# Minibinder variants against an EthD domain-containing protein

The target is an EthD domain-containing protein from Actinomycetes.

Target sequence: MFLSAYHFDGDPTTLVPAYDRMQEGFPPDMFDLHACVVTGSGITVYDGCPSRADFERFAVSPEFRSGVAAAGLPQPRIQPLGEVHYAVAGKTVLR

Starting binder sequence: MSLKERRRIKREIQKLLKKTQEIMREAGIKDTSIPVKVYKRMLKDPSITARIFYLEIAKKHGGFLNWLDRKLIFLLAIQIKILVQKLQ

This is the structural model for those sequences.
Amino acid sequence: MFLSAYHFDGDPTTLVPAYDRMQEGFPPDMFDLHACVVTGSGITVYDGCPSRADFERFAVSPEFRSGVAAAGLPQPRIQPLGEVHYAVAGKTVLR
Amino acid sequence: MSLKERRRIKREIQKLLKKTQEIMREAGIKDTSIPVKVYKRMLKDPSITARIFYLEIAKKHGGFLNWLDRKLIFLLAIQIKILVQKLQ
Repeated sequence: MFLSAYHFDGDPTTLVPAYDRMQEGFPPDMFDLHACVVTGSGITVYDGCPSRADFERFAVSPEFRSGVAAAGLPQPRIQPLGEVHYAVAGKTVLR
Repeated sequence: MSLKERRRIKREIQKLLKKTQEIMREAGIKDTSIPVKVYKRMLKDPSITARIFYLEIAKKHGGFLNWLDRKLIFLLAIQIKILVQKLQ
């Protein structure tokens, strides 16, 4: 699993509802690893992909760019991170 | 809203439906009718969500769809729903 970060700059009080509109309908089982973090400068979305190649194709896709814009989010700064060696969450997203 | 704006929105939805069908065909799916069928239901029923649009496709064809296909189809579903809401 390859992990990346999507950094959206702006006011979190605007960004969080926009993120929620985009994420609202995603079935939780579509995500391997996913977190939306409120930061001092905006929000950062961490997302796991099956491979680096899947990340690269997703990140440059017109569908991603258009979906982000349609949700009311600015285009993110996209940061590839690396292969996930180990991850644990005490509870899973409810289905 | 003007008739010109309504026609522009409908043309944009058709492009998104065609992109969805293209992803399905490239995945090996021969019957690509579900996106248009669910879109027509969305026009009449506001409770039809982007998630329902995606799940209708995945329920019948999910075995053909890889991770990327699923992500892209769902992103298209969100955009279609947002545009449908503008028509209402």

All structures and outcomes described here are computed predictions about the interface, not measurements.

## Helices 3 and 4 against the target

The first design is Trp67Leu + Phe74Trp, both on binder helix 4. Trp67 lies against target Cys49, Pro50, Asp54 and Phe58, and binder Phe74 against target Phe26, Pro27 and Met30. The calculation disfavors the pair, so the starting sequence remains the working design. Leu67 reaches only target Met30 and Pro50, while Trp74 gives up target Pro27 and hydrogen-bonds to the backbone of target Met22. Losing the broad indole at 67 is a plausible cost, though either mutation could be responsible.

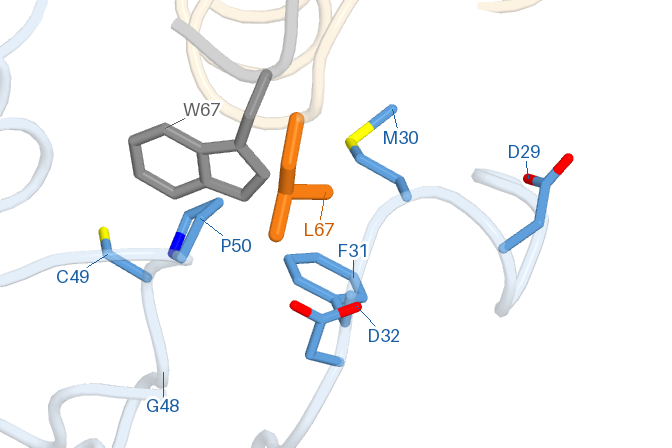
Trp67Leu, with the old side chain in gray, the new one in orange, and target residues including Met30, Cys49 and Pro50 in blue. Only one of the repeated predictions is pictured each time, with dashes for its possible hydrogen bonds; a bond that most other predictions lack is treated as absent in the text.

Tyr54Asn + Leu68Asp changes a helix 3 tyrosine that rests on target Pro27 and Met30, and a helix 4 leucine that meets target Arg57 and Phe58. This design is predicted to be strongly deleterious. The binder cannot be placed reliably, so there are no new contacts to read. Both mutations replace hydrophobic surface with a short polar group, which probably makes these patches much less favorable to bury.

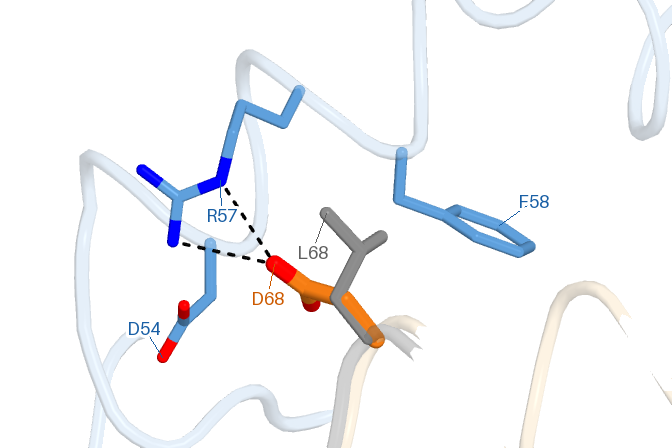
Leu68Asp, shown with target Asp54, Arg57 and Phe58.

Ile78Pro replaces a helix 4 residue that touches target Met22. It is predicted to weaken binding. Pro78 still meets Met22 and adds target Gly25, and contacts also appear elsewhere, so lost packing does not explain the result. The likelier cost is in the backbone, since proline lacks the amide hydrogen that a regular helix needs.

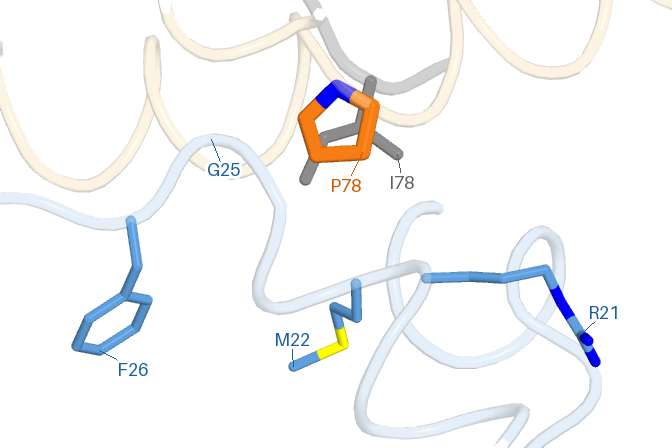
Ile78Pro, shown with target Arg21, Met22, Gly25 and Phe26.

In Arg51Leu + Leu68Glu, the original helix 3 arginine lies over target Gly25 and Pro27, and the leucine against target Arg57 and Phe58. The calculation strongly disfavors this design, and again the binder's position is too uncertain to interpret. An acid at binder position 68 is common to both such cases, suggesting that a carboxylate sits poorly against target Phe58, even with Arg57 nearby. Neither acid is tested alone, however.

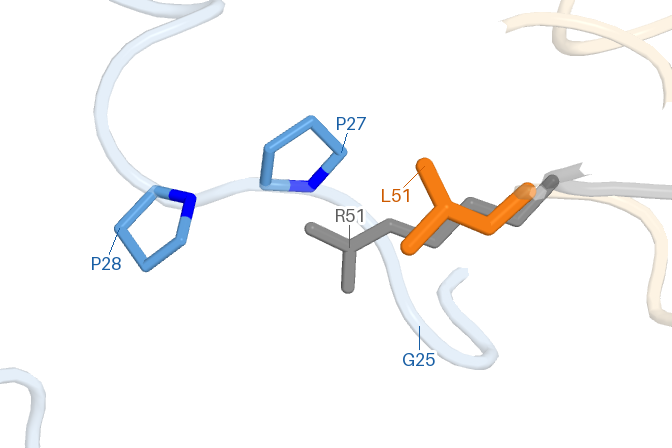
Arg51Leu, shown with target Gly25, Pro27 and Pro28.

## The pocket at target Phe58 and Phe64

Leu75Phe alters a helix 4 side chain that sits among target Phe58, Glu63 and Phe64. It is predicted to strengthen binding and is carried into the working design. Phe75 keeps both target phenylalanines and extends to target Met22 and Gly67. The larger ring probably fills this hydrophobic pocket more completely, at least with the present neighbors on the binder.

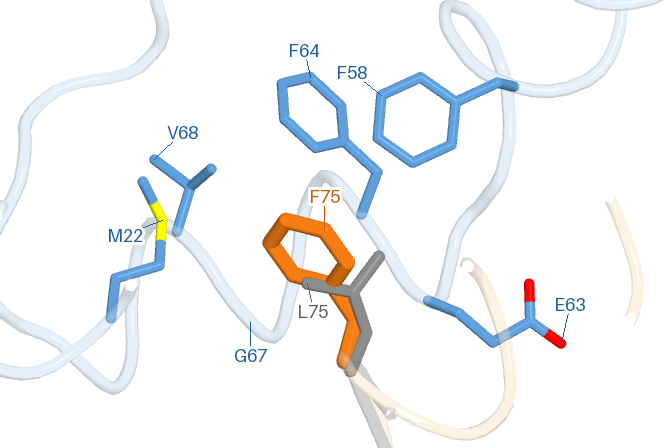
Leu75Phe among target residues including Met22, Phe58, Phe64 and Gly67.

## Charged contacts and the surrounding surface

Gln21Lys changes a residue on binder helix 1 that has no persistent contact with the target. The mutation is predicted to be neutral and is not kept. The lysine finds no lasting partner either, so its charge presumably has little to act on.

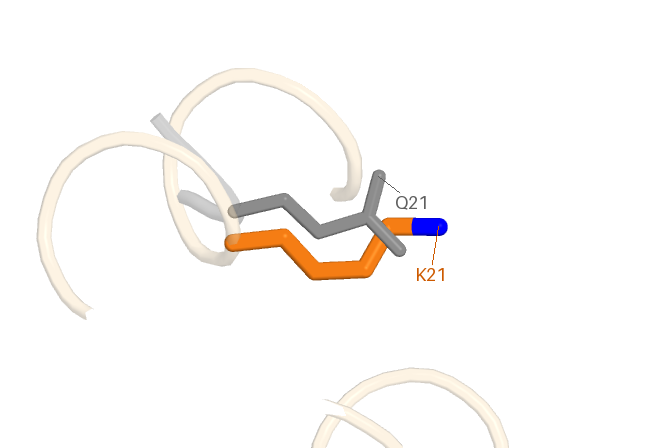
Gln21Lys, with no target residue near enough to draw.

Lys19Arg + Lys71Arg exchanges basic residues on helices 1 and 4. Binder Lys19 forms a salt bridge with target Glu63, while binder Lys71 pairs with target Asp47 and lies along target Met30 and Phe58. The calculation favors the pair, and both mutations join Phe75 in the working design. The salt bridges persist and Arg71 also reaches target Phe31, although binder Ile78 loses target Met22. Arginine's longer reach and flat guanidinium may improve packing while preserving charge, but the benefit cannot be assigned to either site.

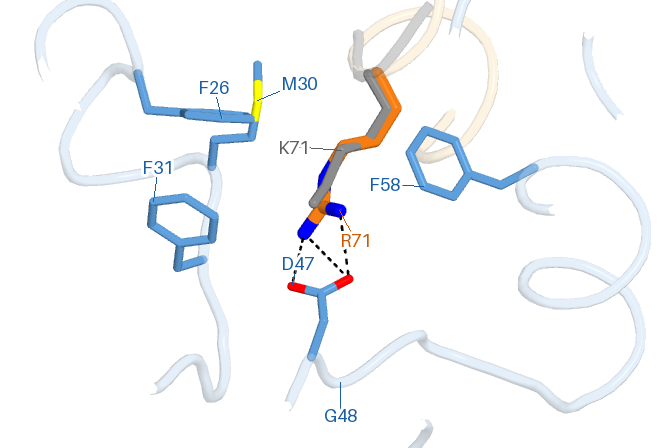
Lys71Arg among target residues including Met30, Phe31, Asp47 and Phe58.

Arg70Lys shortens a helix 4 side chain that only grazes target Met30. Predicted binding is essentially unchanged, and the working design keeps Arg70. The lysine makes the same glancing contact, and binder Ile78 regains target Met22. A swap that conserves charge probably matters little at so peripheral a site.

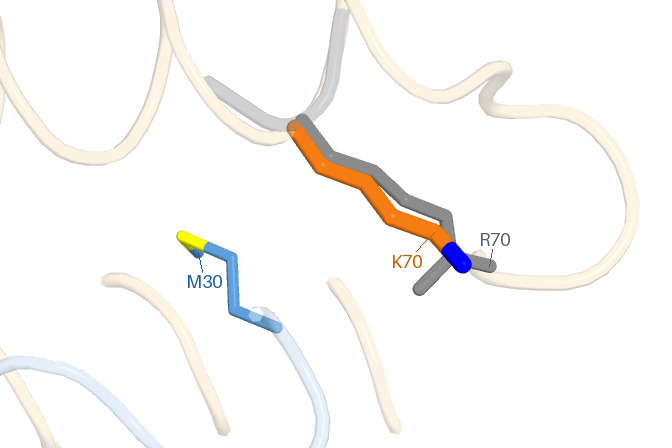
Arg70Lys beside target Met30.

Val36Glu is on binder helix 2, where the valine makes no sustained contact with the target. The calculation is indifferent to it, and it is not carried forward. Glu36 also stays clear of the target, which likely explains the tolerance. Binder Phe75 loses a contact with target Glu63 at no evident cost.

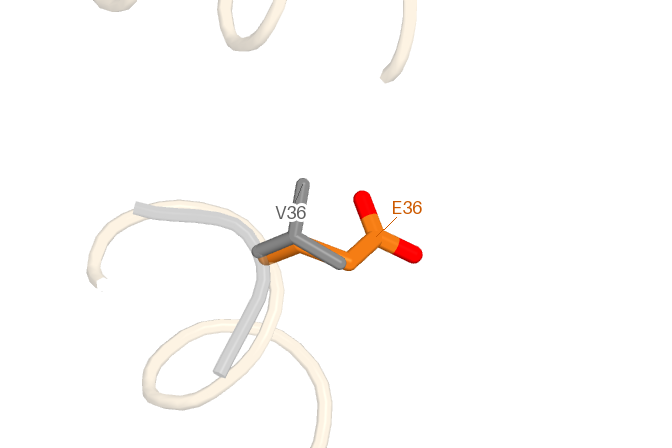
Val36Glu, with no target residue close enough to show.

## The central face of helix 4

Phe74Val removes a ring that covers target Gly25, Phe26, Pro27 and Met30. It is predicted to be beneficial and enters the working design. Val74 retains all these partners except Pro27. Nearby, binder Ile78 gains target Met22 and Gly25, and binder Arg70 settles against target Met30 as Arg71 leaves it. The smaller side chain may let the helix seat more comfortably. That would fit the disfavored design containing Trp74, although position 67 also changes there.

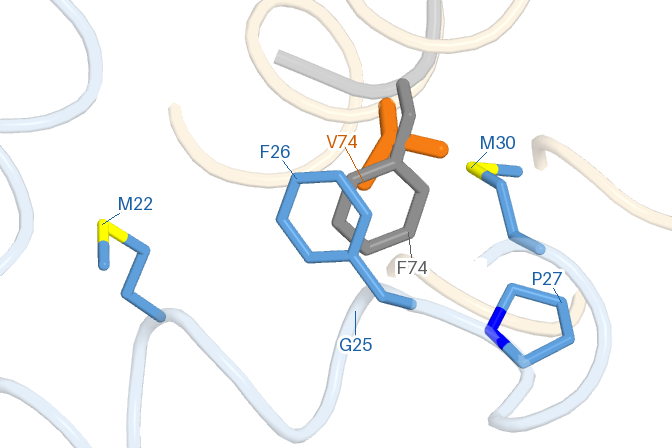
Phe74Val, shown with target Met22, Gly25, Phe26, Pro27 and Met30.

Next is Trp67Phe + Phe75Arg. Binder Trp67 spans target Cys49, Pro50, Asp54 and Phe58, and binder Phe75 is now surrounded by target Met22, Phe26, Phe58, Glu63, Phe64 and Gly67. The pair is predicted to weaken binding greatly. Phe67 no longer reaches target Phe58, and Arg75 keeps its neighbors apart from target Gly67. Such modest losses hardly explain so large an effect. Burying a charge in the largely hydrophobic pocket is the likely problem, though the smaller ring at 67 may contribute.

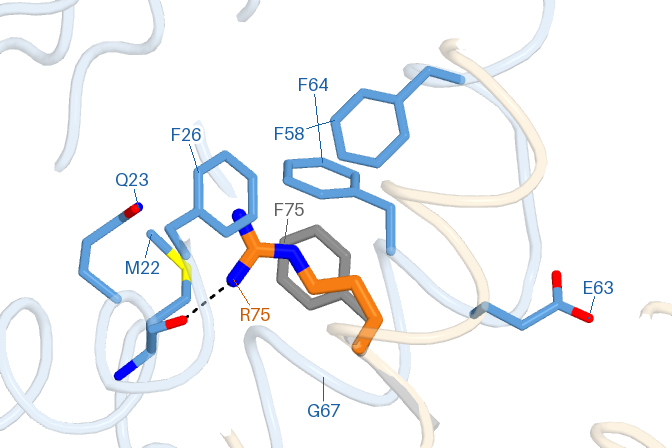
Phe75Arg among target residues including Met22, Phe26, Phe58 and Phe64.

Trp67Ile changes only the tryptophan, with its contacts to target Cys49, Pro50, Asp54 and Phe58. The mutation is disfavored by the calculation. Like leucine before it, Ile67 touches just target Met30 and Pro50, and a new hydrogen bond from binder Arg71 to the backbone of target Gly48 does not compensate. The indole seems valuable because it stretches from the target loop at Pro50 to the helix carrying Asp54 and Phe58.

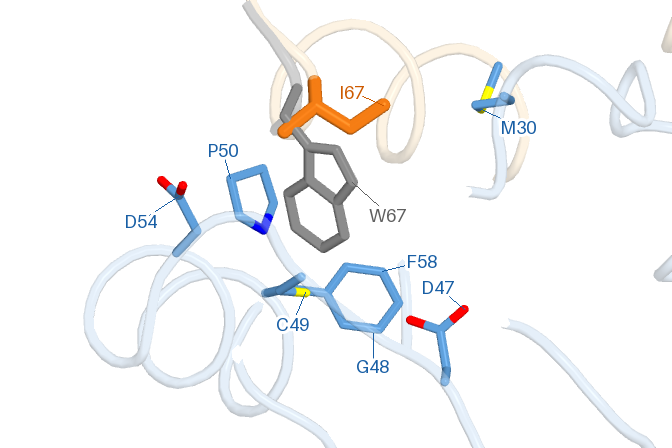
Trp67Ile among target residues including Met30, Cys49, Pro50, Asp54 and Phe58.

Arg71Met replaces the residue that forms a salt bridge with target Asp47 and lies against target Phe26, Phe31 and Phe58. It is predicted to be neutral, so Arg71 stays. Met71 has no salt bridge but fits against target Phe26, Met30 and Phe58, and binder Arg51 gains contact with target Phe26. The ion pair thus appears dispensable when a long, flexible side chain supplies packing, perhaps because methionine costs less to remove from water.

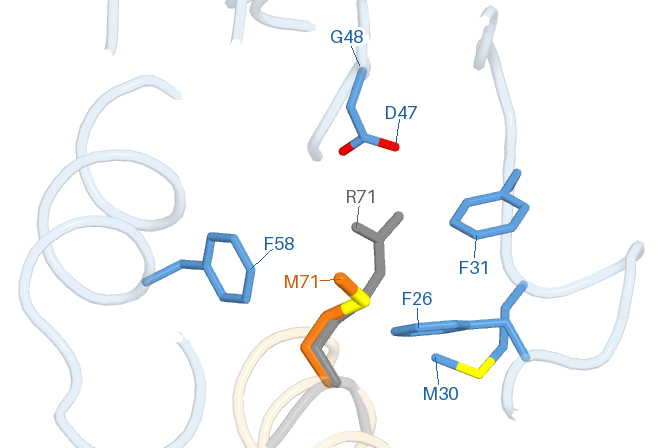
Arg71Met among target residues including Phe26, Met30, Asp47 and Phe58.

## The edges of the helix 4 contact

Ile82Arg lies toward the end of helix 4, where the isoleucine touches target Ala70. The calculation shows no real preference, and Ile82 is retained. Arg82 keeps that contact and hydrogen-bonds to the Ala70 backbone, but it also comes up against target Arg21. Repulsion between the like charges may cancel what the hydrogen bond offers.

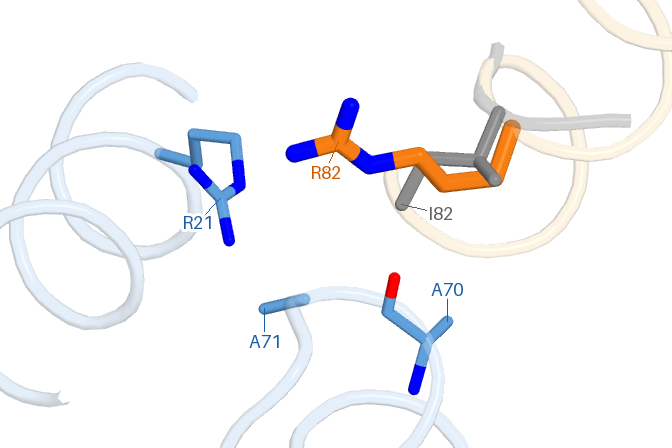
Ile82Arg, shown with target Arg21, Ala70 and Ala71.

Arg70Glu + Leu72Tyr alters both flanks of helix 4, where Arg70 leans on target Met30 and Leu72 on target Glu63. The design is predicted to be deleterious. Both contacts survive, and Tyr72 adds target Ser61. However, binder Arg71 trades target Phe31 and Asp47 for Met30, and binder Arg19 loses its packing against target Glu63. The new charge or the added bulk may be disturbing these neighbors. The lost salt bridge alone is an unconvincing explanation, since Met71 manages without it.

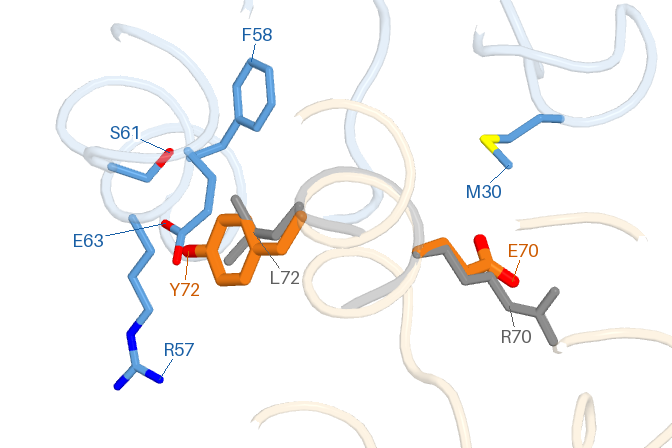
Arg70Glu + Leu72Tyr, shown with target Met30, Arg57, Phe58, Ser61 and Glu63.

## The pocket around binder position 75

Phe75Leu restores the starting residue in place of a ring that contacts target Met22, Phe26, Phe58, Glu63, Phe64 and Gly67. It is predicted to be neutral, and the working design keeps Phe75. Leu75 loses target Met22 and Gly67, while binder Ile78 picks up target Phe26. Phenylalanine's earlier advantage therefore seems to depend on context: with Arg19, Arg71 and Val74 present, the binder may pack well enough around either side chain.

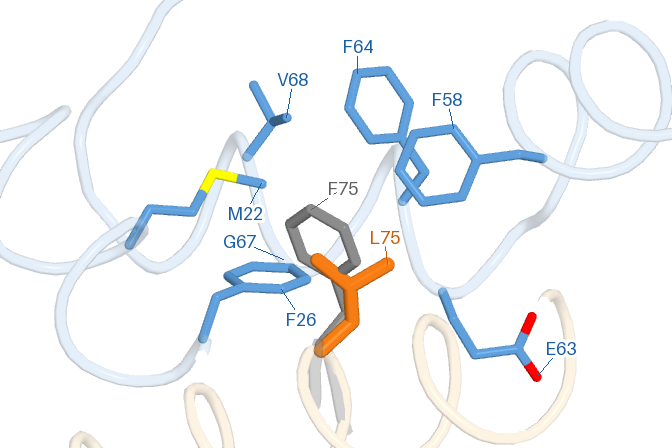
Phe75Leu among target residues including Met22, Phe26, Phe58 and Phe64.

## The whole interface

The best design overall is Lys19Arg + Lys71Arg + Phe74Val + Leu75Phe. The calculation strongly favors it over the start, and its interface is predicted with confidence.

Final binder sequence: MSLKERRRIKREIQKLLKRTQEIMREAGIKDTSIPVKVYKRMLKDPSITARIFYLEIAKKHGGFLNWLDRRLIVFLAIQIKILVQKLQ

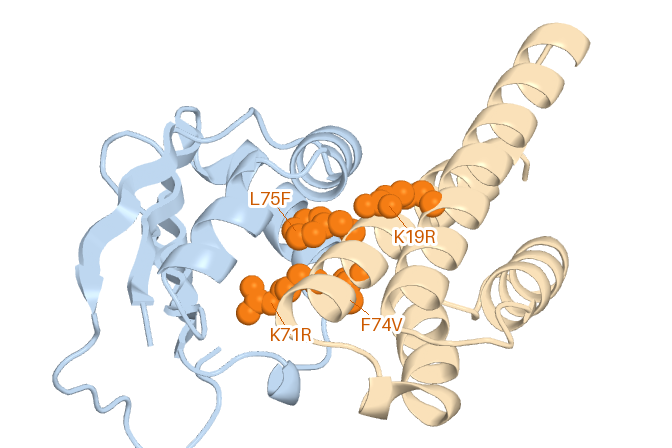
The final complex, with the target in pale blue, the binder in pale orange, and side chains that differ from the start as orange spheres.

The predictions favor a binder that lays a largely hydrophobic helix across target Met22, Phe26, Met30, Phe58 and Phe64. On that helix they favor tryptophan at 67 for its reach, a compact valine at 74, and phenylalanine or leucine in the pocket at 75. Position 71 suits a long side chain that packs against the target's aromatic rings, either arginine, which also pairs with target Asp47, or methionine. Binder Leu68 and Ile78 complete this face. Beside it, binder Arg51 and Tyr54 cover the region around target Pro27, while binder Arg19 and Gln79 make polar contacts with target Glu63.

The predictions argue against a smaller aliphatic residue at binder position 67 and proline at 78. On the less certain evidence of paired mutations, they also argue against charge at 68 or 75, and call for caution with Leu51, Asn54, and Glu70 together with Tyr72. The single mutations tried away from the target, at 21 and 36, or at the rim, at 70 and 82, make little predicted difference. What the calculation chiefly rewards is a close fit along an intact helix 4, even where that means a smaller side chain.